Mutating a nanobody against MUS81

The target was the crossover junction endonuclease MUS81 from fabids, possibly a single domain of it.

Target sequence: MTVSDVFSIQLMQVPQVTEEVALAVLDLYPTLLSLARAYSLLESDVAAQEEMLRTQSNNVVNAGASKNIFHLVWGN

Starting nanobody, numbered sequentially: QVQLQESGGGLVQAGGSLRLSCAASGSIFRIIMTGWYRQAPGKQRELLASINVAGYIYYADSVKDRFTISRDNAKNTVYLQINSLKPEDTAVYYCNSIIASPRGGPDEYWGQGTQVTVSS

Here is the predicted structure of the unmutated complex.
């Protein structure tokens, strides 16, 4: 079991995150560290952080999933 | 400046228990995730359990009935309770955390490891 496998499992525990959504996230950010760093670059802009994955995935990650993943990773 | 330090390892007879601690120190803004790994000689490092900032917990199938991860946020410390120990649990146990400092973005940190030896 690698760190990437754990990351995808934890993503699928989030409401509205299906296997398809989790794979789309991993295509953009192969590691939890890379995703966390992307959120960190948006600093305190919670609205941008909540929408980041939706926008970058061209809505494969829907708005609800995008918001829920941000709060899973960043803990707001 | 951020450091992780494991403790609580040692020699124990089969069937015994230990509680491992992973204490984070230094300039910490946010601990995003902490995981416990182990590596036996000649084996690949394997992930055993993790806990993230939101409280989501993962266990590897090989240990899920015997190991319990928990956290004390006031002490920036994550624990791994390891019960019903078997000789095959003998390994160096490592903690790994993704931590953001107040001035820096997230980065990955490893502790130095703590030896667990289970005698038959």
């Amino acid at each position: 079991m690698t760190v990437s496998d754990v990351f995808s499992i934890q993503l699928m525990q989030v409401p509205q995150v299906t296997e398809e959504v989790a794979l789309a996230v991993l295509d953009l950010y192969p590691t939890l560290l890379s995703l966390a760093r992307a959120y960190s670059l948006l600093e305190s802009d919670v609205a941008a952080q909540e929408e980041m994955l939706r926008t970058q995935s061209n809505n494969v990650v829907n708005a609800g999933a995008s918001k829920n993943i941000f709060h899973l990773v960043w803990g707001n | 400046q951020v450091q992780l330090q494991e403790s609580g390892g040692g020699l124990v007879q089969a069937g015994g228990s230990l509680r491992l601690s992973c204490a984070a120190s230094g300039s910490i803004f946010r601990i995003i995730m902490t995981g416990w790994y182990r590596q036996a000689p000649g084996k690949q490092r394997e992930l055993l359990a993790s806990i993230n900032v939101a409280g989501y917990i993962y266990y590897a199938d090989s240990v899920k009935d015997r190991f319990t991860i928990s956290r004390d946020n006031a002490k920036n410390t994550v624990y791994l309770q390891i019960n019903s120990l078997k000789p095959e649990d003998t390994a160096v146990y490592y903690c790994n955390s993704i931590i953001a400092s107040p001035r820096g973005g997230p980065d990955e940190y490893w502790g130095q490891g703590t030896q667990v030896t289970v005698s038959s």

None of these binders was made or assayed, and the structures and binding effects are all predictions.

The first step mutated tyrosine 58 to methionine in CDR2, and predicted binding was essentially unchanged. The tyrosine had lain against the target's Val6 and Ile9, whereas methionine only grazed these and Gln13. A flexible hydrophobic side chain was apparently an adequate substitute, but the starting design remained the reference.

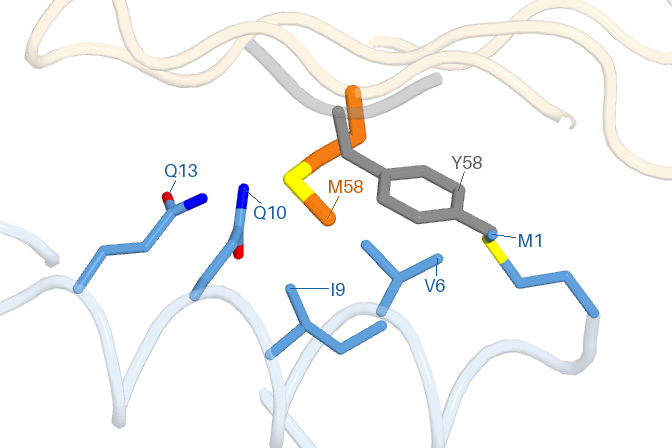
Tyrosine 58 to methionine near the target's Val6, Ile9 and Gln13, with the old side chain gray, the new one orange and target residues blue. Throughout, dashed lines are the polar contacts of just the one model drawn; only those that persist from model to model count as bonds in the text.

Alanine 100 to leucine, in CDR3, gave a better predicted binder and became the reference. Alanine had made no consistent contact, while leucine reached the target's Trp74, probably helping by covering part of the indole ring. Elsewhere, the binder's Asn52 gained a hydrogen bond to the backbone of target Leu72, and its Pro106 lost contact with Trp74.

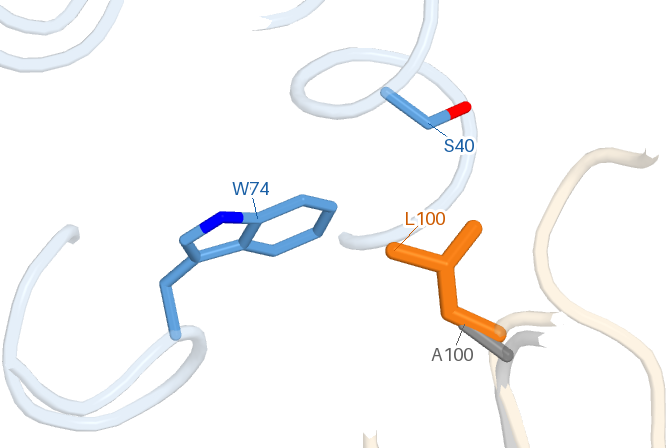
Alanine 100 to leucine, with the target's Ser40 and Trp74.

The next step combined arginine 30 to lysine, valine 53 to isoleucine and proline 106 to valine. Predicted affinity increased, and all three were carried into the new reference. In CDR1, Lys30 kept arginine's packing and backbone hydrogen bond with target Trp74, and in CDR2, Ile53 still met target Trp74 and Gly75. In CDR3, Val106 retained proline's contacts with target Ala36 and Arg37 but exchanged Ser40 for the more hydrophobic Leu33, while the binder's Gly104 gained a backbone hydrogen bond to Ser40. The gain could not be assigned to any one mutation.

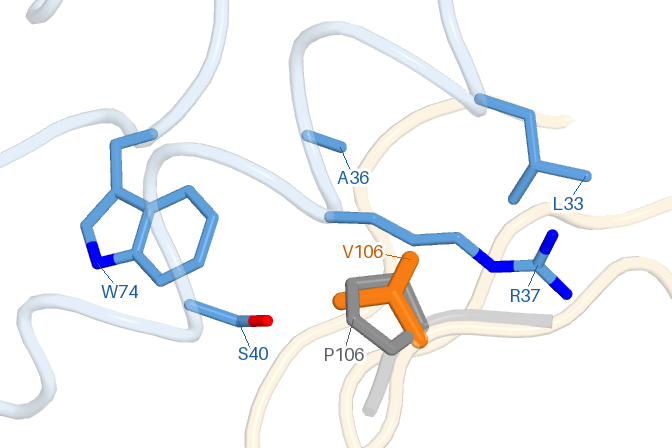
Proline 106 to valine, with the target's Leu33, Ala36, Arg37 and Ser40.

Tyrosine 58 to histidine caused a large predicted loss. Histidine touched the target's Ile9 instead of Val6, and the binder's Met33 and Tyr37 lost contacts with target Val3 and Thr2, respectively. Since methionine had been tolerated earlier, this patch may need hydrophobic character more than a ring.

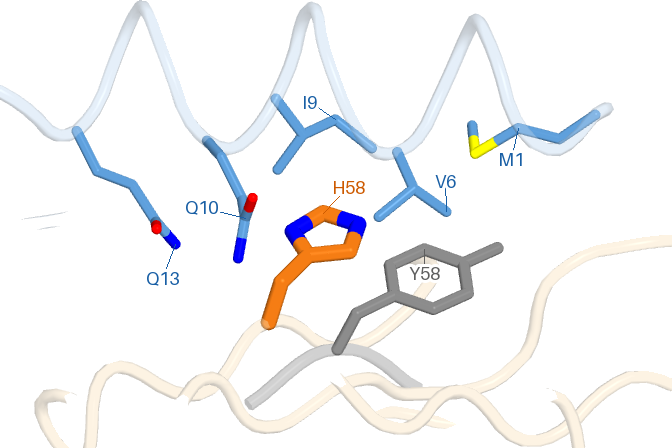
Tyrosine 58 to histidine, with the target's Val6 and Ile9.

With methionine 33 to tryptophan, in CDR1, predicted binding was sharply reduced. Methionine had fitted among the target's Val3, Val6 and Leu32; tryptophan kept the latter two but met Gln10 instead of Val3. The binder's framework Tyr37 also lost its packing on target Thr2 and Val3 and its hydrogen bond to the Val3 backbone. The rigid indole may have been too bulky to let this region seat properly.

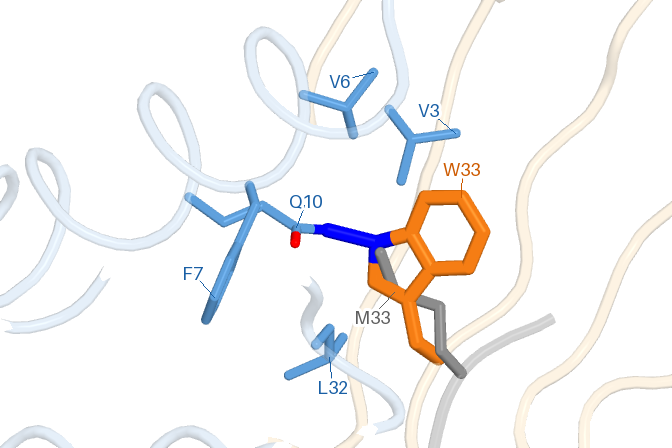
Methionine 33 to tryptophan, with the target's Val3, Val6, Gln10 and Leu32.

Methionine 33 to asparagine was also predicted to be strongly deleterious. Asparagine hydrogen-bonded to the target's Gln10 and still touched Leu32, but it left both valines, and the binder's Tyr37 lost the same contacts as before. Taken with tryptophan, this suggested a site that needs a side chain both nonpolar and pliable.

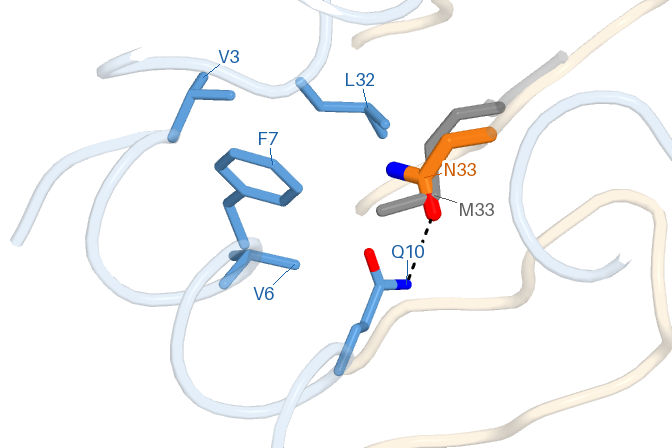
Methionine 33 to asparagine, with the target's Val3, Val6, Gln10 and Leu32.

Isoleucine 32 to tryptophan, methionine 33 to alanine and isoleucine 53 to asparagine together made a much poorer predicted binder. The pose shifted. In CDR1, Ile32 had contacted the target's Leu32, Val73 and Trp74, whereas tryptophan lay against Phe7, Gln10, Leu32 and Leu72, hydrogen-bonding to the Leu72 backbone. Ala33 and Asn53 hardly reached the target, and the binder's Lys30 let go of Trp74. The new contacts apparently could not replace the hydrophobic packing given up.

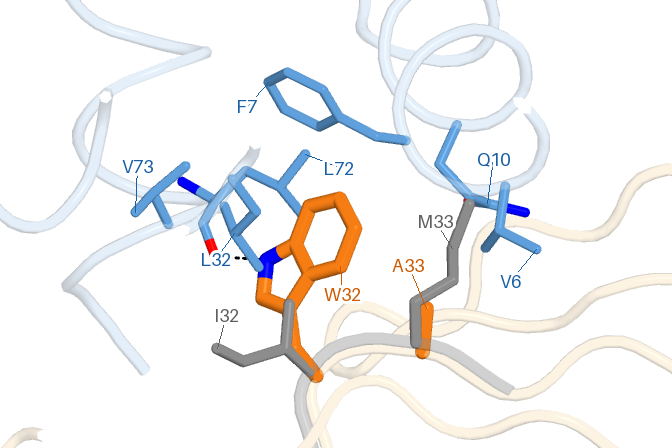
Isoleucine 32 to tryptophan and methionine 33 to alanine near the target's Phe7, Gln10, Leu32 and Leu72, with the old binder laid onto the new pose.

Mutating isoleucine 53 to phenylalanine decreased predicted affinity greatly. The ring kept contact with the target's Gly75 but not Trp74, and the neighboring binder residue Ala54 came away from target Leu72. Valine and isoleucine had both reached Trp74, so a compact, branched side chain probably fits this corner better.

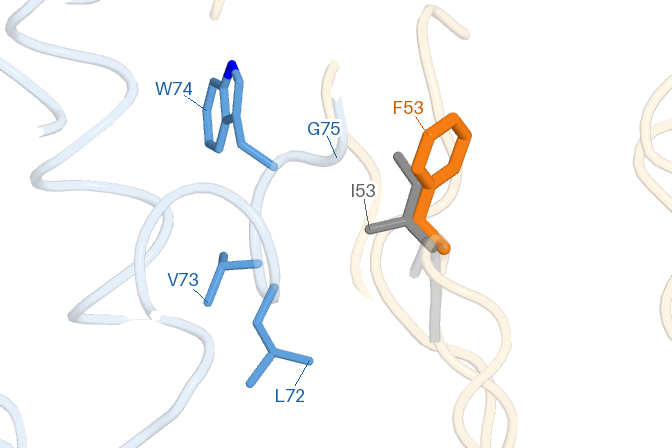
Isoleucine 53 to phenylalanine, with the target's Leu72, Trp74 and Gly75.

A step joining isoleucine 32 to methionine, tyrosine 56 to aspartate and aspartate 107 to glutamate produced a large predicted loss. Met32 traded the target's Leu32 for Ala36, and in CDR3, Glu107 preserved the salt bridge to target Arg37. In CDR2, Asp56 scarcely brushed target Gln10 and Leu72, which the tyrosine had covered. Replacing that ring with a short, charged group was a plausible cause, though it was not tried alone.

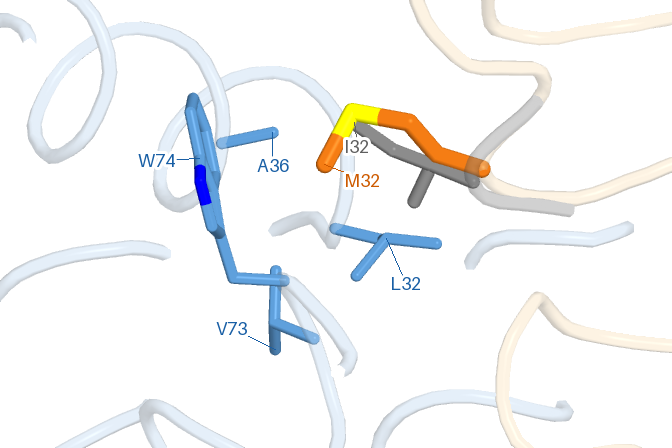
Isoleucine 32 to methionine, with the target's Leu32, Ala36, Val73 and Trp74.

Glycine 35 to leucine, at the end of CDR1, left a far poorer predicted binder. Glycine had only skimmed the target's Val3, and leucine packed against Val6. However, the binder's Met33 lost target Val3, Tyr37 lost Thr2 and Lys30 lost its packing on Trp74. The space above the glycine may be what allows a close approach.

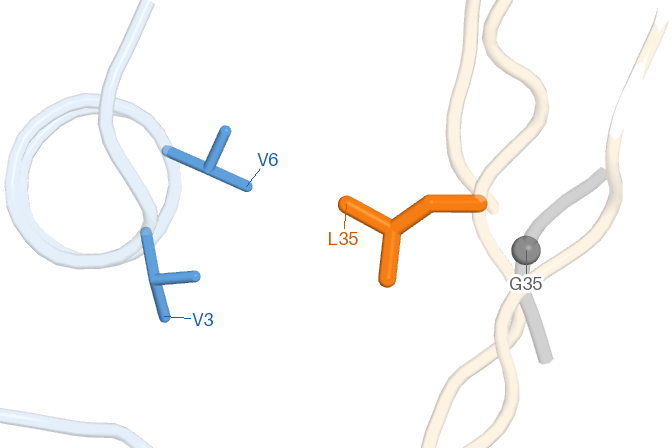
Glycine 35 to leucine, with the target's Val3 and Val6.

When the mutation was valine 106 to leucine, predicted binding was greatly reduced. Leucine touched the same target residues, Leu33, Ala36 and Arg37, and kept the backbone hydrogen bond to Arg37, so local contacts did not explain the result. Farther away, the binder's Tyr37 and Leu47 both lost target Val3, perhaps because the longer side chain altered how the nanobody sat.

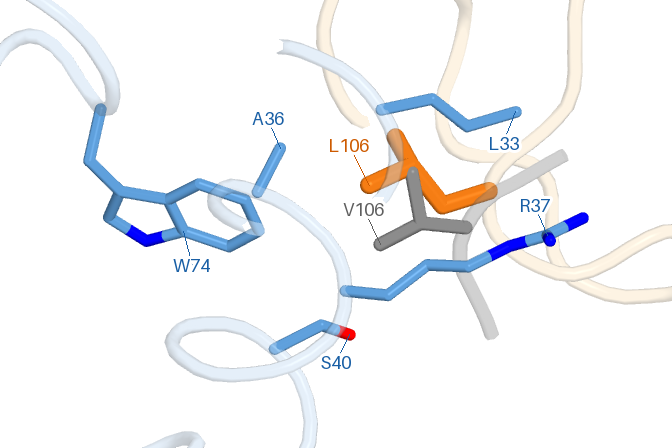
Valine 106 to leucine, with the target's Leu33, Ala36 and Arg37.

Three CDR2 mutations, asparagine 52 to tryptophan, tyrosine 56 to arginine and tyrosine 58 to glutamine, were together predicted to be highly deleterious. Trp52 spread over the target's Gln10, Leu32, Leu72 and Val73, where asparagine had made only glancing contact. Arg56 hydrogen-bonded to the backbone of target Gln13, and Gln58 left Val6 to bond with Gln10 and Gln13. Meanwhile, binder packing on target Thr2, Val3 and Trp74 was eroded. Hydrogen bonds to exposed glutamines compete with water and probably offered little compensation.

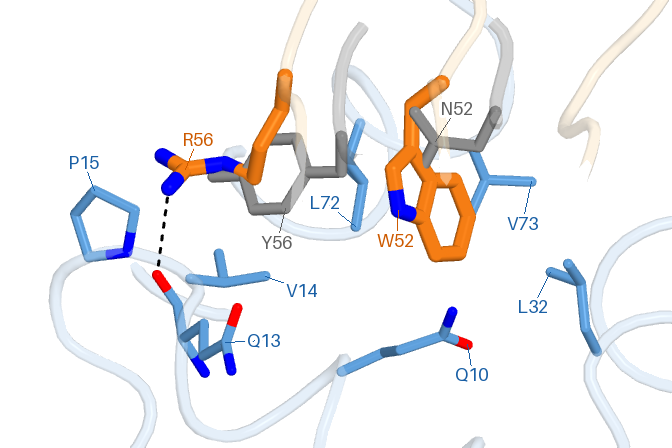
Tyrosine 56 to arginine and asparagine 52 to tryptophan, with the target's Gln10, Gln13, Leu32, Leu72 and Val73.

Leucine 100 to glutamine decreased predicted affinity. Glutamine still lay against the target's Trp74, but the binder's Leu47 lost target Thr2 and Val3. With reach roughly preserved, the likely difference was that a polar amide partners the indole less well than a hydrocarbon does.

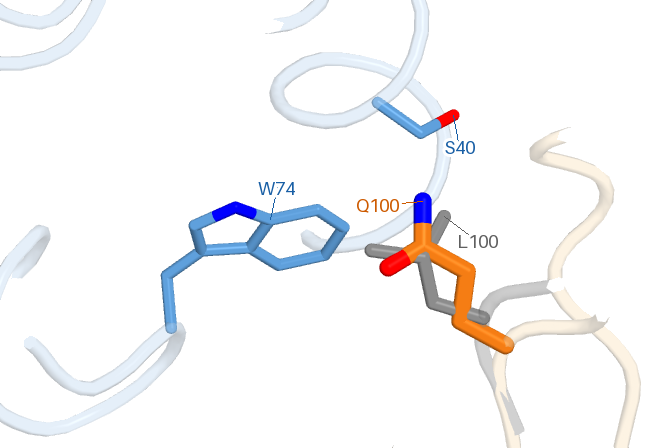
Leucine 100 to glutamine, with the target's Ser40 and Trp74.

The combination of glycine 35 to leucine, tyrosine 58 to aspartate and isoleucine 98 to aspartate brought a severe predicted loss. No reliable binding arrangement emerged, so new contacts could not be read. Leu35 had already been costly alone, and the aspartates put charges where Tyr58 had met the target's Val6 and CDR3's Ile98 had met its Leu32, which was probably unfavorable too.

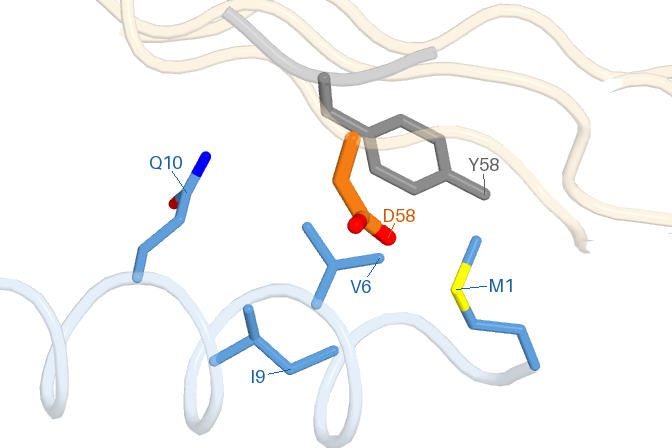
Tyrosine 58 to aspartate, with the target's Met1, Val6, Ile9 and Gln10.

Tyrosine 58 to alanine, isoleucine 98 to phenylalanine and glycine 104 to tyrosine yielded a poorer predicted binder. Phe98 added the target's Leu33 to the existing Leu32 contact, but Ala58 was too short to do more than graze target Val6 and Met1. Tyr104 had no stable contact, giving up glycine's backbone hydrogen bond to target Ser40. The binder's hold on target Thr2 and Val3 also loosened, and the individual contributions could not be separated.

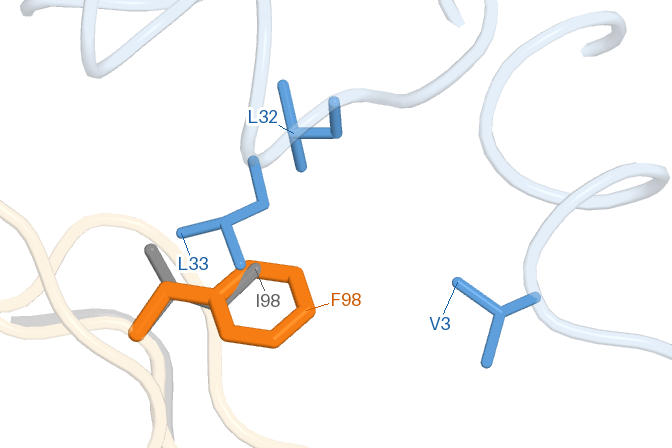
Isoleucine 98 to phenylalanine, with the target's Val3, Leu32 and Leu33.

After alanine 54 to threonine, tyrosine 56 to serine and valine 106 to glutamine, predicted affinity decreased steeply. Again the complex could not be modelled with confidence. Ala54 and Tyr56 had rested on the target's Leu72, and Val106 on its Leu33, Ala36 and Arg37, so introducing polar groups at all three may have weakened two separate patches at once.

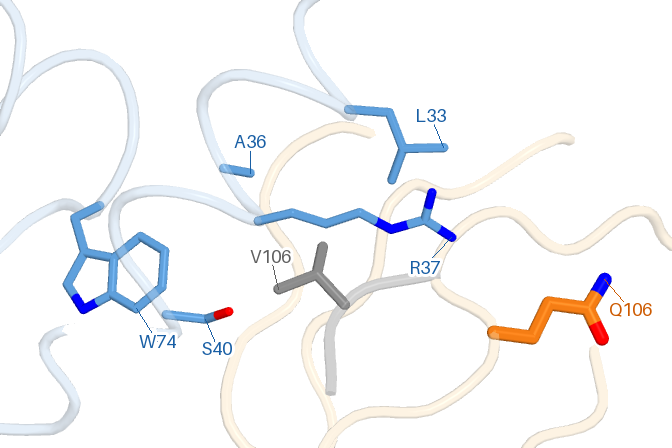
Valine 106 to glutamine near the target's Leu33, Ala36 and Arg37, with the variant laid onto the earlier design's pose.

Valine 106 to isoleucine was predicted to be strongly deleterious. Like leucine, it kept all of valine's target partners, yet distant contacts suffered: the binder's Met33 lost target Val3, and Tyr37 lost Thr2 and its hydrogen bond to the Val3 backbone. The local contacts gave no explanation, but both results suggested little room for even one extra carbon.

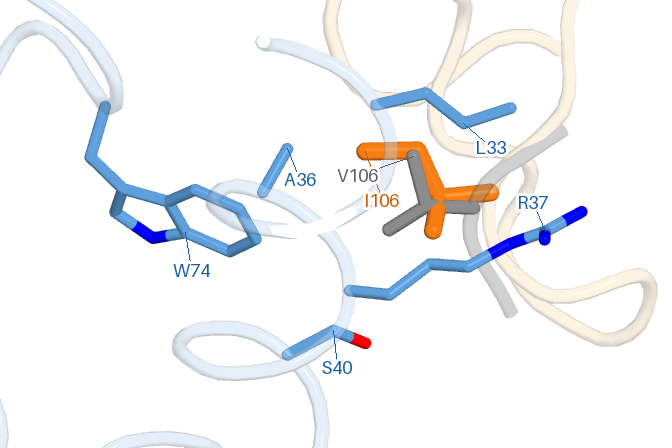
Valine 106 to isoleucine, with the target's Leu33, Ala36 and Arg37.

Leucine 100 to phenylalanine improved predicted binding, and this design became the reference. The ring kept the target's Trp74 and extended to Ser40. The binder's Val106 exchanged target Leu33 for Trp74, and Gly104 lost its hydrogen bond to Ser40. Alongside alanine, glutamine and leucine, this pointed to a preference for a broad nonpolar surface against the indole.

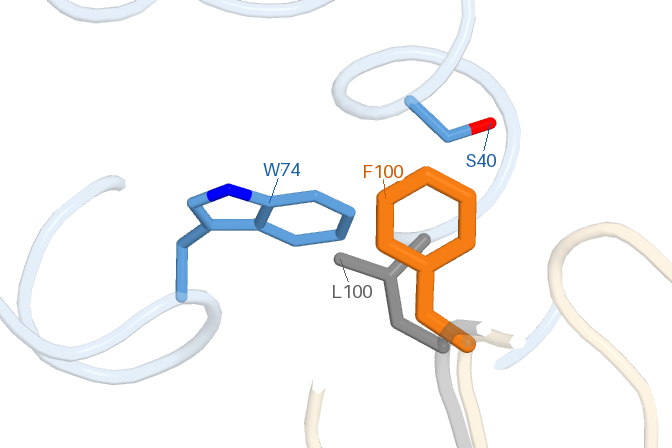
Leucine 100 to phenylalanine, with the target's Ser40 and Trp74.

Glycine 104 to arginine was predicted to be neutral, and the reference stayed as it was. Neither residue made a lasting contact with the target, so the arginine presumably pointed into solvent.

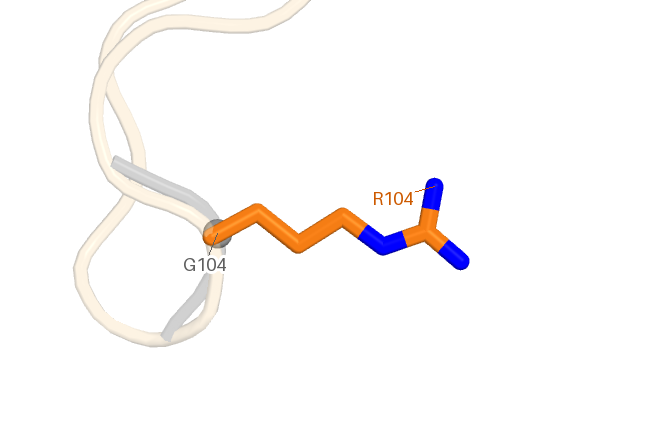
Glycine 104 to arginine, with no target residue close enough to be drawn.

The best design overall carried arginine 30 to lysine, valine 53 to isoleucine, alanine 100 to phenylalanine and proline 106 to valine. It was a far better predicted binder than the start, with a confidently modelled interface.

Final sequence: QVQLQESGGGLVQAGGSLRLSCAASGSIFKIIMTGWYRQAPGKQRELLASINIAGYIYYADSVKDRFTISRDNAKNTVYLQINSLKPEDTAVYYCNSIIFSPRGGVDEYWGQGTQVTVSS

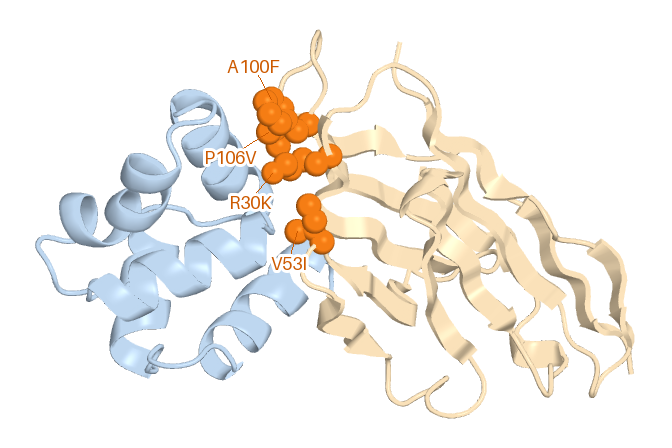
The final complex, with the target pale blue, the binder pale orange and the side chains that differ from the start as orange spheres.

The predictions favor a binder that surrounds the target's Trp74 while staying seated on its N-terminal Thr2, Val3 and Val6. Around Trp74, they favor a large hydrophobic residue at binder position 100, with phenylalanine the best tried, and a compact aliphatic one at 53. The best design also had Ile32 there, and Lys30 bonding to the Trp74 backbone. At the N-terminal patch, they favor flexible methionine at 33, glycine at 35 and tyrosine or perhaps methionine at 58, with framework Tyr37 and Leu47 left in contact. Binder Ile98 covered target Leu32 and Leu33, Ala54 and Tyr56 covered target Leu72, and an acidic residue at 107 paired with target Arg37, although none of these was probed alone. Position 106 appears to want nothing larger than valine, while 104 tolerated arginine.

The predictions argue against extra bulk at binder positions 33, 35, 53 and 106, and against polar replacements at 33, 58 and 100. New contacts or hydrogen bonds were no guarantee of a predicted gain, and many of the poorer designs acquired them while losing their hold on the target's Thr2 and Val3.